User: An arginine on one helix of the LpdD-like chaperone-like domain-containing protein from Ligilactobacillus lies against aromatic side chains of an antibody Fv. I want to understand this site.

Target sequence: MEQREFSVTLADYTITLTALQLGRDLFVSITGGDVPHIGTLTSYAKEGVLSLQQFPSHSGRVHKDNVLAERVLTTIKPYLQGNCVLTAGVHVDGITKEQIQASFTMVDQLAEKLAQWLKTEQIMTPLPQYKKS

Starting Fv: VH: EVQLQESGPSLVKPSQTLSLTCSVTGDSVTGDFWSWIRKFPGNKLEYMGYIMLFGDTDYHPSLKSRISITRDTSKNQYYLQLNSVTTEDTATYYCARWYFDYWGQGTSVTVSS VL: DIVLTQSPATLSVTPGDSVSLSCRASQSIGEALHWYQQKSHESPRLLIKYASNLMSGIPSRFSGSGSGTDFTLSINSVETEDFGMYFCQQTFLQLPTFGGGTKLEIK

In silico complex, binder last:
Amino acid sequence: MEQREFSVTLADYTITLTALQLGRDLFVSITGGDVPHIGTLTSYAKEGVLSLQQFPSHSGRVHKDNVLAERVLTTIKPYLQGNCVLTAGVHVDGITKEQIQASFTMVDQLAEKLAQWLKTEQIMTPLPQYKKS
Amino acid sequence: EVQLQESGPSLVKPSQTLSLTCSVTGDSVTGDFWSWIRKFPGNKLEYMGYIMLFGDTDYHPSLKSRISITRDTSKNQYYLQLNSVTTEDTATYYCARWYFDYWGQGTSVTVSS
Amino acid sequence: DIVLTQSPATLSVTPGDSVSLSCRASQSIGEALHWYQQKSHESPRLLIKYASNLMSGIPSRFSGSGSGTDFTLSINSVETEDFGMYFCQQTFLQLPTFGGGTKLEIK
Repeated sequence: MEQREFSVTLADYTITLTALQLGRDLFVSITGGDVPHIGTLTSYAKEGVLSLQQFPSHSGRVHKDNVLAERVLTTIKPYLQGNCVLTAGVHVDGITKEQIQASFTMVDQLAEKLAQWLKTEQIMTPLPQYKKS
Repeated sequence: EVQLQESGPSLVKPSQTLSLTCSVTGDSVTGDFWSWIRKFPGNKLEYMGYIMLFGDTDYHPSLKSRISITRDTSKNQYYLQLNSVTTEDTATYYCARWYFDYWGQGTSVTVSS
Repeated sequence: DIVLTQSPATLSVTPGDSVSLSCRASQSIGEALHWYQQKSHESPRLLIKYASNLMSGIPSRFSGSGSGTDFTLSINSVETEDFGMYFCQQTFLQLPTFGGGTKLEIK
């Protein structure tokens, strides 16, 4: 079971992306800030089936964590060999406008790092032969 | 391979609504972020907004009061609606996938009486 | 908004010349800058993403450099197919913005 962790720090806080390769499938966790959590669950099936579950904030606020996961998913989708599940939960106490904007920049950088890792895995690992009819 | 094609009127009168369609082949309209960009006379590009995987949208602040981006998953199309147009909206309109690796050919729209 | 200022506005060269196009950001954007080419009557084409990463299928005569506020697109030995418009774009903020463009034209 292959695992990778990437981190980016900007605007005085860090977002961490952890990826677990589960055979052909991928699990991704996006966390950061003062109170890492599971704010959203995004799932993607190889045939294009998508789902989203949002969990209400413990402070009564719905977080935009799904946008972070969606940006990661769109970047890595060309390199996915199977299903992908992403969780996202980033919380910064008293978050500033600059810090909100930085979260998108950080996850785009993390997504690119993940895509490069998946691209290398795809080149070195043949796809399974499971068609048929 | 992903292909995008814009369609819609080439001439719209001031105060009317501009409606454009982007037809997508080779990818799902629900599988990525899909955007509208326009190029004004004089070659200035303006990013207008996008629709996300689950239908949420984000728009350029200057357009927020009069823009709408929607989609139809059964036709694999997404749409631009721009209300209350003026001659300042005369431009070539492009649809594009979010990281702008695939663009449509563009459609020229003139807003004139 | 992040303003991208491209210079020069027009660059007239002879095929075979080597050129550099500048893009300056109004604030630091790290490496979140991308370069596009648009030839007459065509859609923009992504050349370089994240300041220096050449896209697949783009000739190696194209290269990009820079970080922070100052970015450069270089073309070694310009070919006749390279004439057209060049735009930079930032994705540091949630909504991207584009530079005003540089026209590369034959002298």

Model: That arginine is R71. All structures and outcomes here are computed predictions, with nothing measured in an assay. Numbering is sequential along each chain; H: and L: mark the antibody's heavy and light chains, and target residues have no prefix.

The heavy chain covers the helix from V67 to K77 and a neighbouring sheet, while the light chain meets L10 and the helix from Q101 to E112. Each mutant is compared with the baseline, the best design so far.

User: Would H:Y50D/L:K49G make the binder better?

Model: Probably not; it looks far worse, with no reliable predicted pose. In the baseline, H:Y50 in CDR-H2 only grazes R71, and the framework residue L:K49 forms a salt bridge with E112. Glycine cannot make that bridge, and aspartate may poorly replace a ring that supports nearby loops. Either could be responsible.

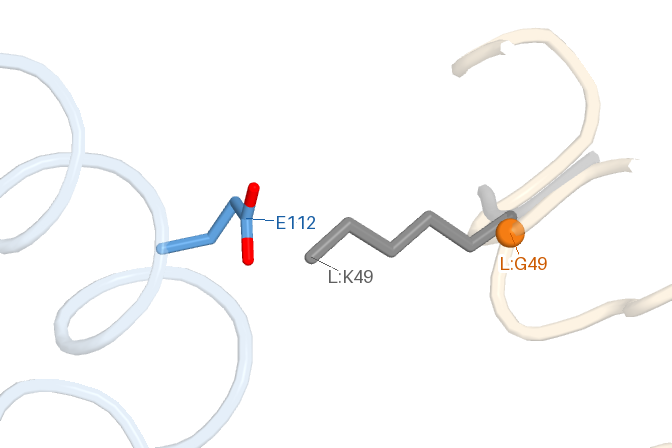
L:K49G near E112, overlaid on the earlier pose, with old side chains gray, new ones orange and target residues blue. Only one of the repeated predictions is pictured each time, with dashes for its possible hydrogen bonds; the text follows the consensus of the predictions, so the two can differ.

User: State whether H:D32G/L:Y50H is favourable or unfavourable for binding.

Model: Unfavourable, by prediction. H:D32 in CDR-H1 rests against T74, which glycine hardly reaches. L:Y50 in CDR-L2 lies against E112, while the smaller histidine finds no steady partner. H:L53 also loses its backbone hydrogen bond to E70 and its contact with T74, suggesting that the loosening spreads.

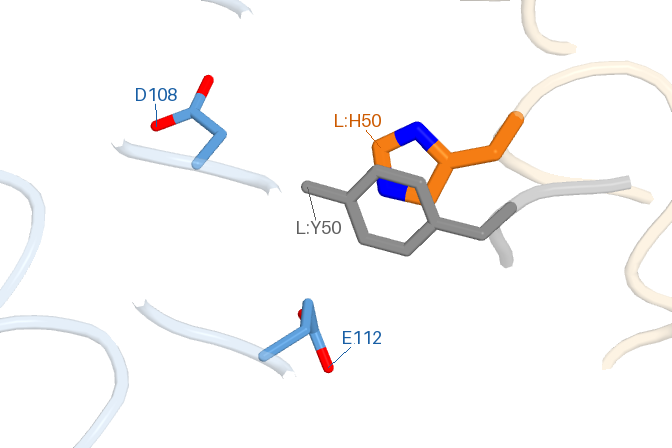
L:Y50H with target residues D108 and E112.

User: Should H:D32G/H:F54R go into the affinity-maturation round?

Model: No; it is predicted to undermine binding severely, and the model cannot place the antibody with confidence. H:F54 in CDR-H2 normally lies across T42, L50, S51, L52 and E70. Arginine would put a charge on this partly nonpolar patch, a plausible cost, although H:D32G also removes the side chain beside T74.

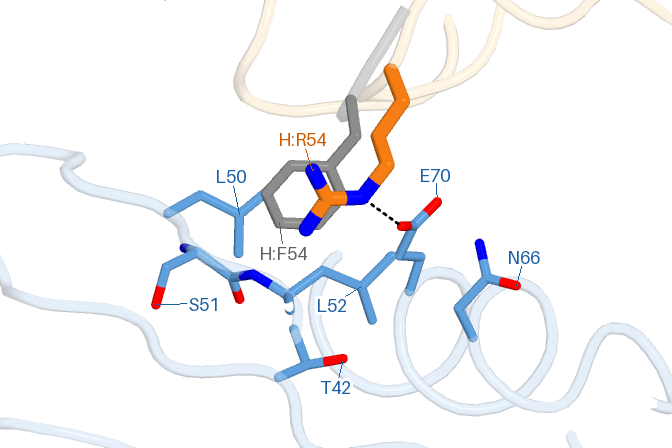
H:F54R with target residues T42, L50, S51, L52, N66 and E70.

User: Would H:Y99D/L:K49N improve the binder?

Model: Probably not; it looks much worse, and no dependable complex emerges. H:Y99 in CDR-H3 hydrogen-bonds to T75 and D108. Aspartate is shorter and could be repelled by D108, while asparagine at L:49 gives up the charge that pairs with E112.

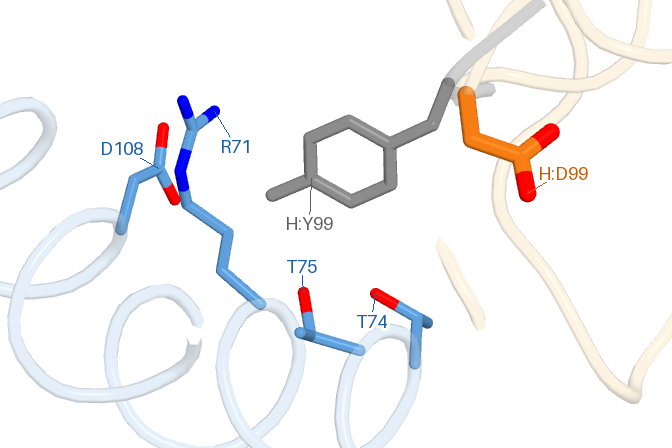
H:Y99D with target residues R71, T74, T75 and D108.

User: Is H:F33K/H:Y50D favourable or unfavourable?

Model: Strongly unfavourable in the prediction, which leaves the pose uncertain. H:F33 in CDR-H1 covers E70, R71 and T74. Lysine replaces that flat surface with a positive charge near R71. However, H:Y50D, which removes the ring skimming R71, also appears in an earlier poor mutant, so lysine cannot take sole blame.

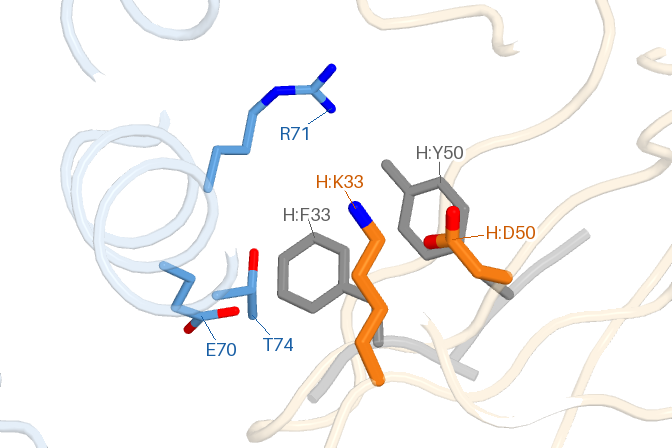
H:F33K/H:Y50D with target residues E70, R71 and T74.

User: Should H:W98Y/L:Q94F go into the maturation round?

Model: Optional; predicted binding seems unaffected. H:W98 in CDR-H3 presses against R71, and the smaller tyrosine only brushes it. In CDR-L3, L:Q94 contacts F104, whereas phenylalanine makes a backbone hydrogen bond to Q101 instead. The baseline stays.

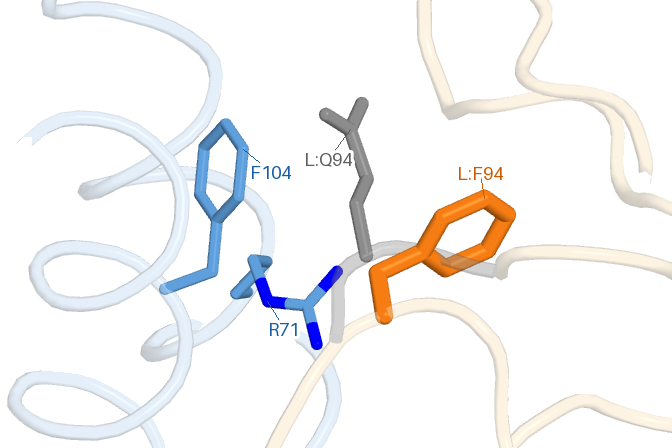
L:Q94F with target residues R71 and F104.

User: Would H:W98Y alone make the binder better?

Model: Probably not; it looks unchanged. Tyrosine again has little contact with R71. The H:Y99 bond to D108, the L:K49 bridge to E112 and the L:F92 contact with L10 also disappear without an evident penalty, so none looks indispensable. Comparing this mutant with the previous one suggests that L:Q94F is roughly neutral too.

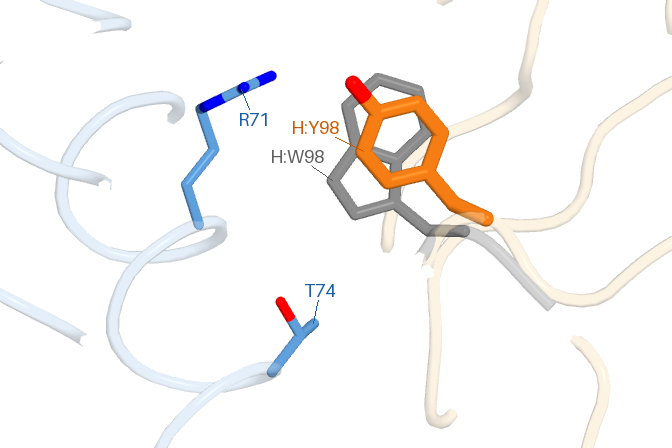
H:W98Y with target residues R71 and T74.

User: State whether H:D32Q is favourable or unfavourable for binding.

Model: Neither; it looks neutral in the prediction. Aspartate sits against T74, while glutamine makes only glancing contact with T74 and K77. The negative charge therefore seems dispensable, but the substitution offers no reason to change the baseline.

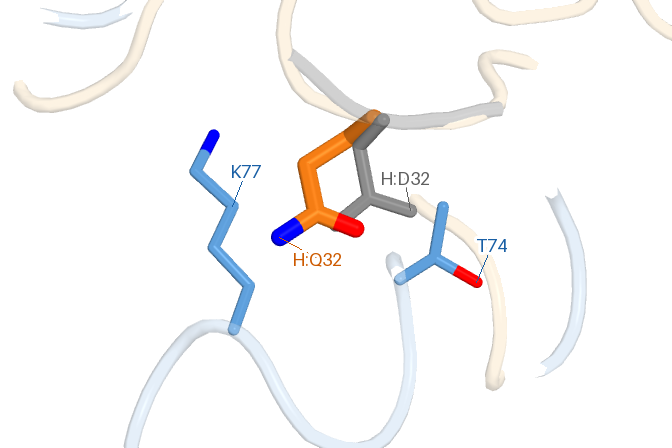
H:D32Q with target residues T74 and K77.

User: Should L:L93G go into the maturation round?

Model: Yes; it is predicted to boost binding, and it becomes the baseline. L:L93 in CDR-L3 leans on Q101, whereas glycine only skims Q101 and T105. The contacts alone do not explain the gain. Removing a greasy side chain from beside a polar residue, or freeing the loop backbone, may help.

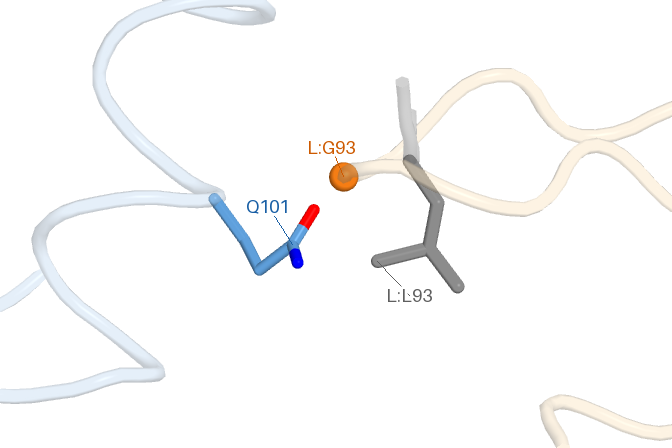
L:L93G with target residue Q101.

User: Would H:F33Q/H:L53T make the binder better?

Model: Probably not; it looks far worse. Glutamine hydrogen-bonds to T74 but gives up the ring's coverage of E70, R71 and T74. Threonine at H:53 in CDR-H2 keeps the backbone bond to E70 and touches L50, yet loses leucine's contact with T74. H:D32 also leaves T74 as H:Y99 moves against it. A new hydrogen bond apparently cannot repay the lost nonpolar surface.

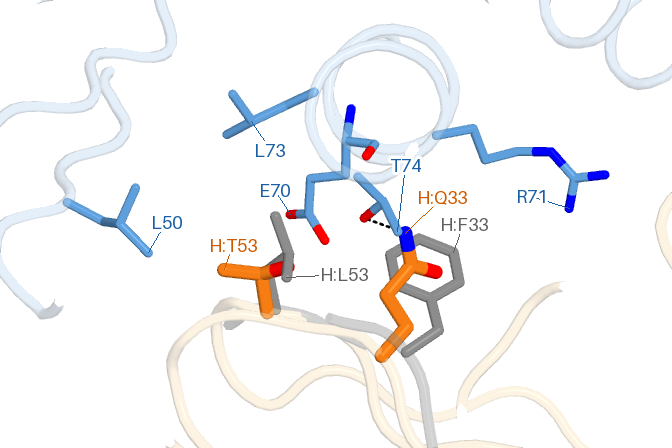
H:L53T/H:F33Q with target residues L50, E70, R71, L73 and T74.

User: Is H:Y99R/L:F92Y favourable or unfavourable?

Model: Favourable, by prediction, and both substitutions join the baseline. H:Y99 touches and hydrogen-bonds to D108, while arginine bonds to the backbone of T74 instead. Tyrosine at L:92 in CDR-L3 preserves phenylalanine's contacts with L10 and T105. Arginine's long reach and hydrogen-bond donors may suit this spot, but neither substitution is tested alone.

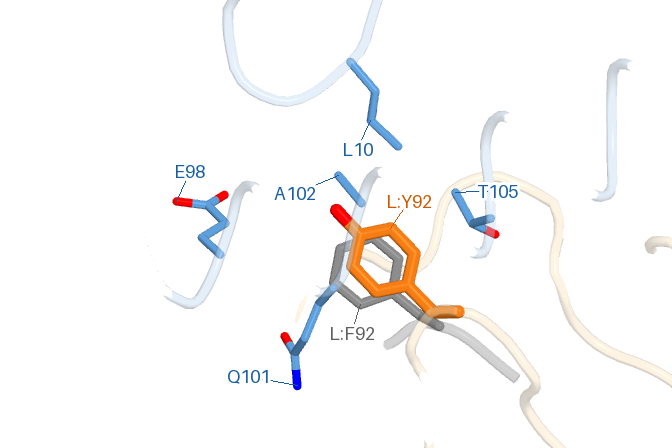
L:F92Y with target residues L10, E98, Q101, A102 and T105.

User: Should H:L53R/L:G93Y go into the maturation round?

Model: No; predicted binding deteriorates sharply, and no trustworthy pose remains. H:L53 fits among L50, E70 and T74, with its backbone bonded to E70, and arginine may be too long and polar there. Tyrosine also restores bulk at L:93, where glycine lightly meets R71, Q101 and F104 and has already outperformed leucine.

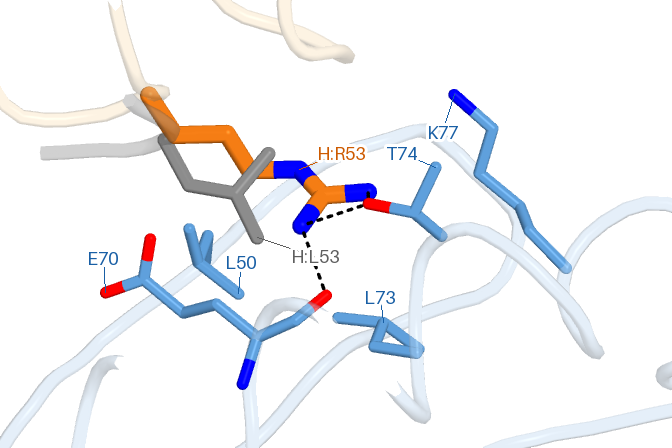
H:L53R with target residues L50, E70, L73, T74 and K77.

User: Would H:F54W/L:K49L improve the binder?

Model: Probably not; it looks worse. Tryptophan keeps S51 and L52, reaches V49 and hydrogen-bonds to E70, but loses T42 and L50. H:F33 shifts from T74 toward V67, and H:L53 loses both T74 and its backbone bond to E70. The larger ring may displace these loops, although leucine at L:49 also reduces the E112 salt bridge to a faint contact.

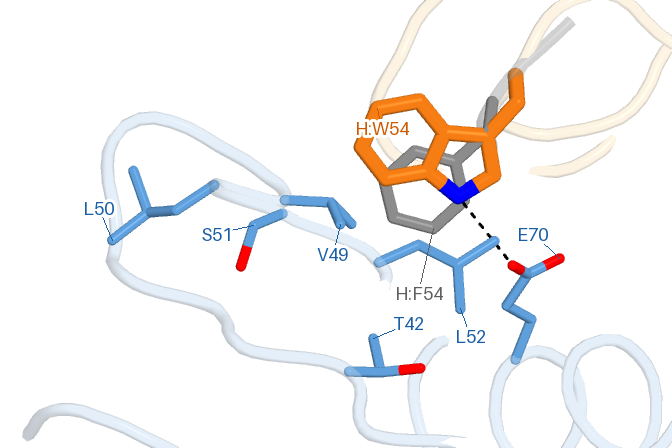
H:F54W with target residues T42, V49, L50, S51, L52 and E70.

User: State whether L:G30D/L:T91G is favourable or unfavourable for binding.

Model: Favourable in the prediction, so both enter the baseline. L:G30 in CDR-L1 has no steady partner, whereas aspartate rests against L10 and hydrogen-bonds to Q109. L:T91 in CDR-L3 only grazes R71, T105 and D108, and glycine retains just a light touch on T105. The new aspartate contacts offer the simplest explanation, though added loop freedom could contribute.

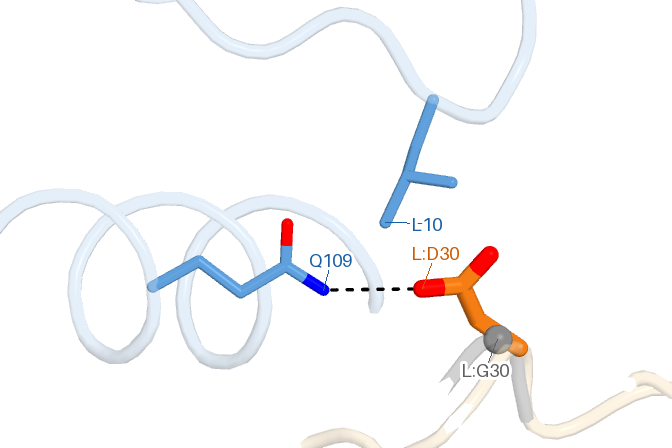
L:G30D with target residues L10 and Q109.

User: Should H:G31T go into the maturation round?

Model: Optional; binding is expected to stay about the same. Threonine in CDR-H1 keeps glycine's backbone bond to K77, adds another hydrogen bond to it, and nestles against Y44, G48 and K77. H:D32 gains a salt bridge with K77, while H:L53 loses T74. The richer contacts bring no net predicted benefit, and the baseline keeps glycine.

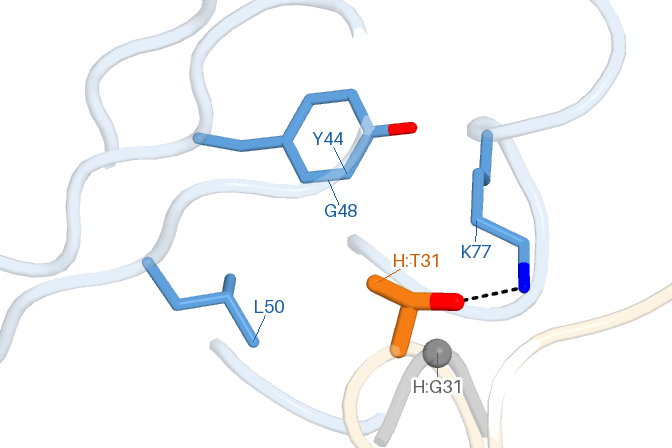
H:G31T with target residues Y44, G48, L50 and K77.

User: Which design is best overall?

Model: The one carrying H:Y99R/L:G30D/L:T91G/L:F92Y/L:L93G. It is predicted to be far better than the start, with a confidently modelled interface.

Final Fv: VH: EVQLQESGPSLVKPSQTLSLTCSVTGDSVTGDFWSWIRKFPGNKLEYMGYIMLFGDTDYHPSLKSRISITRDTSKNQYYLQLNSVTTEDTATYYCARWRFDYWGQGTSVTVSS VL: DIVLTQSPATLSVTPGDSVSLSCRASQSIDEALHWYQQKSHESPRLLIKYASNLMSGIPSRFSGSGSGTDFTLSINSVETEDFGMYFCQQGYGQLPTFGGGTKLEIK

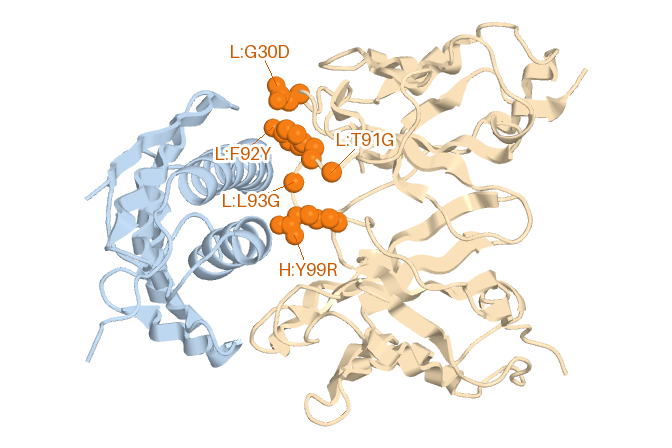
The whole final complex, with the target pale blue, the binder pale orange and side chains that differ from the start as orange spheres.

User: What does this target want from a binder?

Model: The predictions favour keeping a nonpolar heavy-chain core: an aromatic H:F33 over E70, R71 and T74, an aliphatic H:L53 beside L50 with its backbone bonded to E70, and H:F54 on the sheet around L50 to L52. Nearby, H:98 accepts tryptophan or tyrosine by R71, and the long, polar H:R99 hydrogen-bonds to T74 and T75 in the final model.

On the light chain, they favour an aromatic L:Y92 against A102 and T105, flanked by glycines, with the L:G93 backbone bonded to T105. The short hydrogen-bond acceptor L:D30 suits Q109. L:K49 and L:Y50 are worth retaining beside E112, while H:31, H:32 and L:94 allow some variation.

They argue against charged, polar or oversized replacements in the core, aspartate at H:50 or H:99, and bulk at L:93. Most of these lessons come from paired substitutions, so the role of each position remains an inference.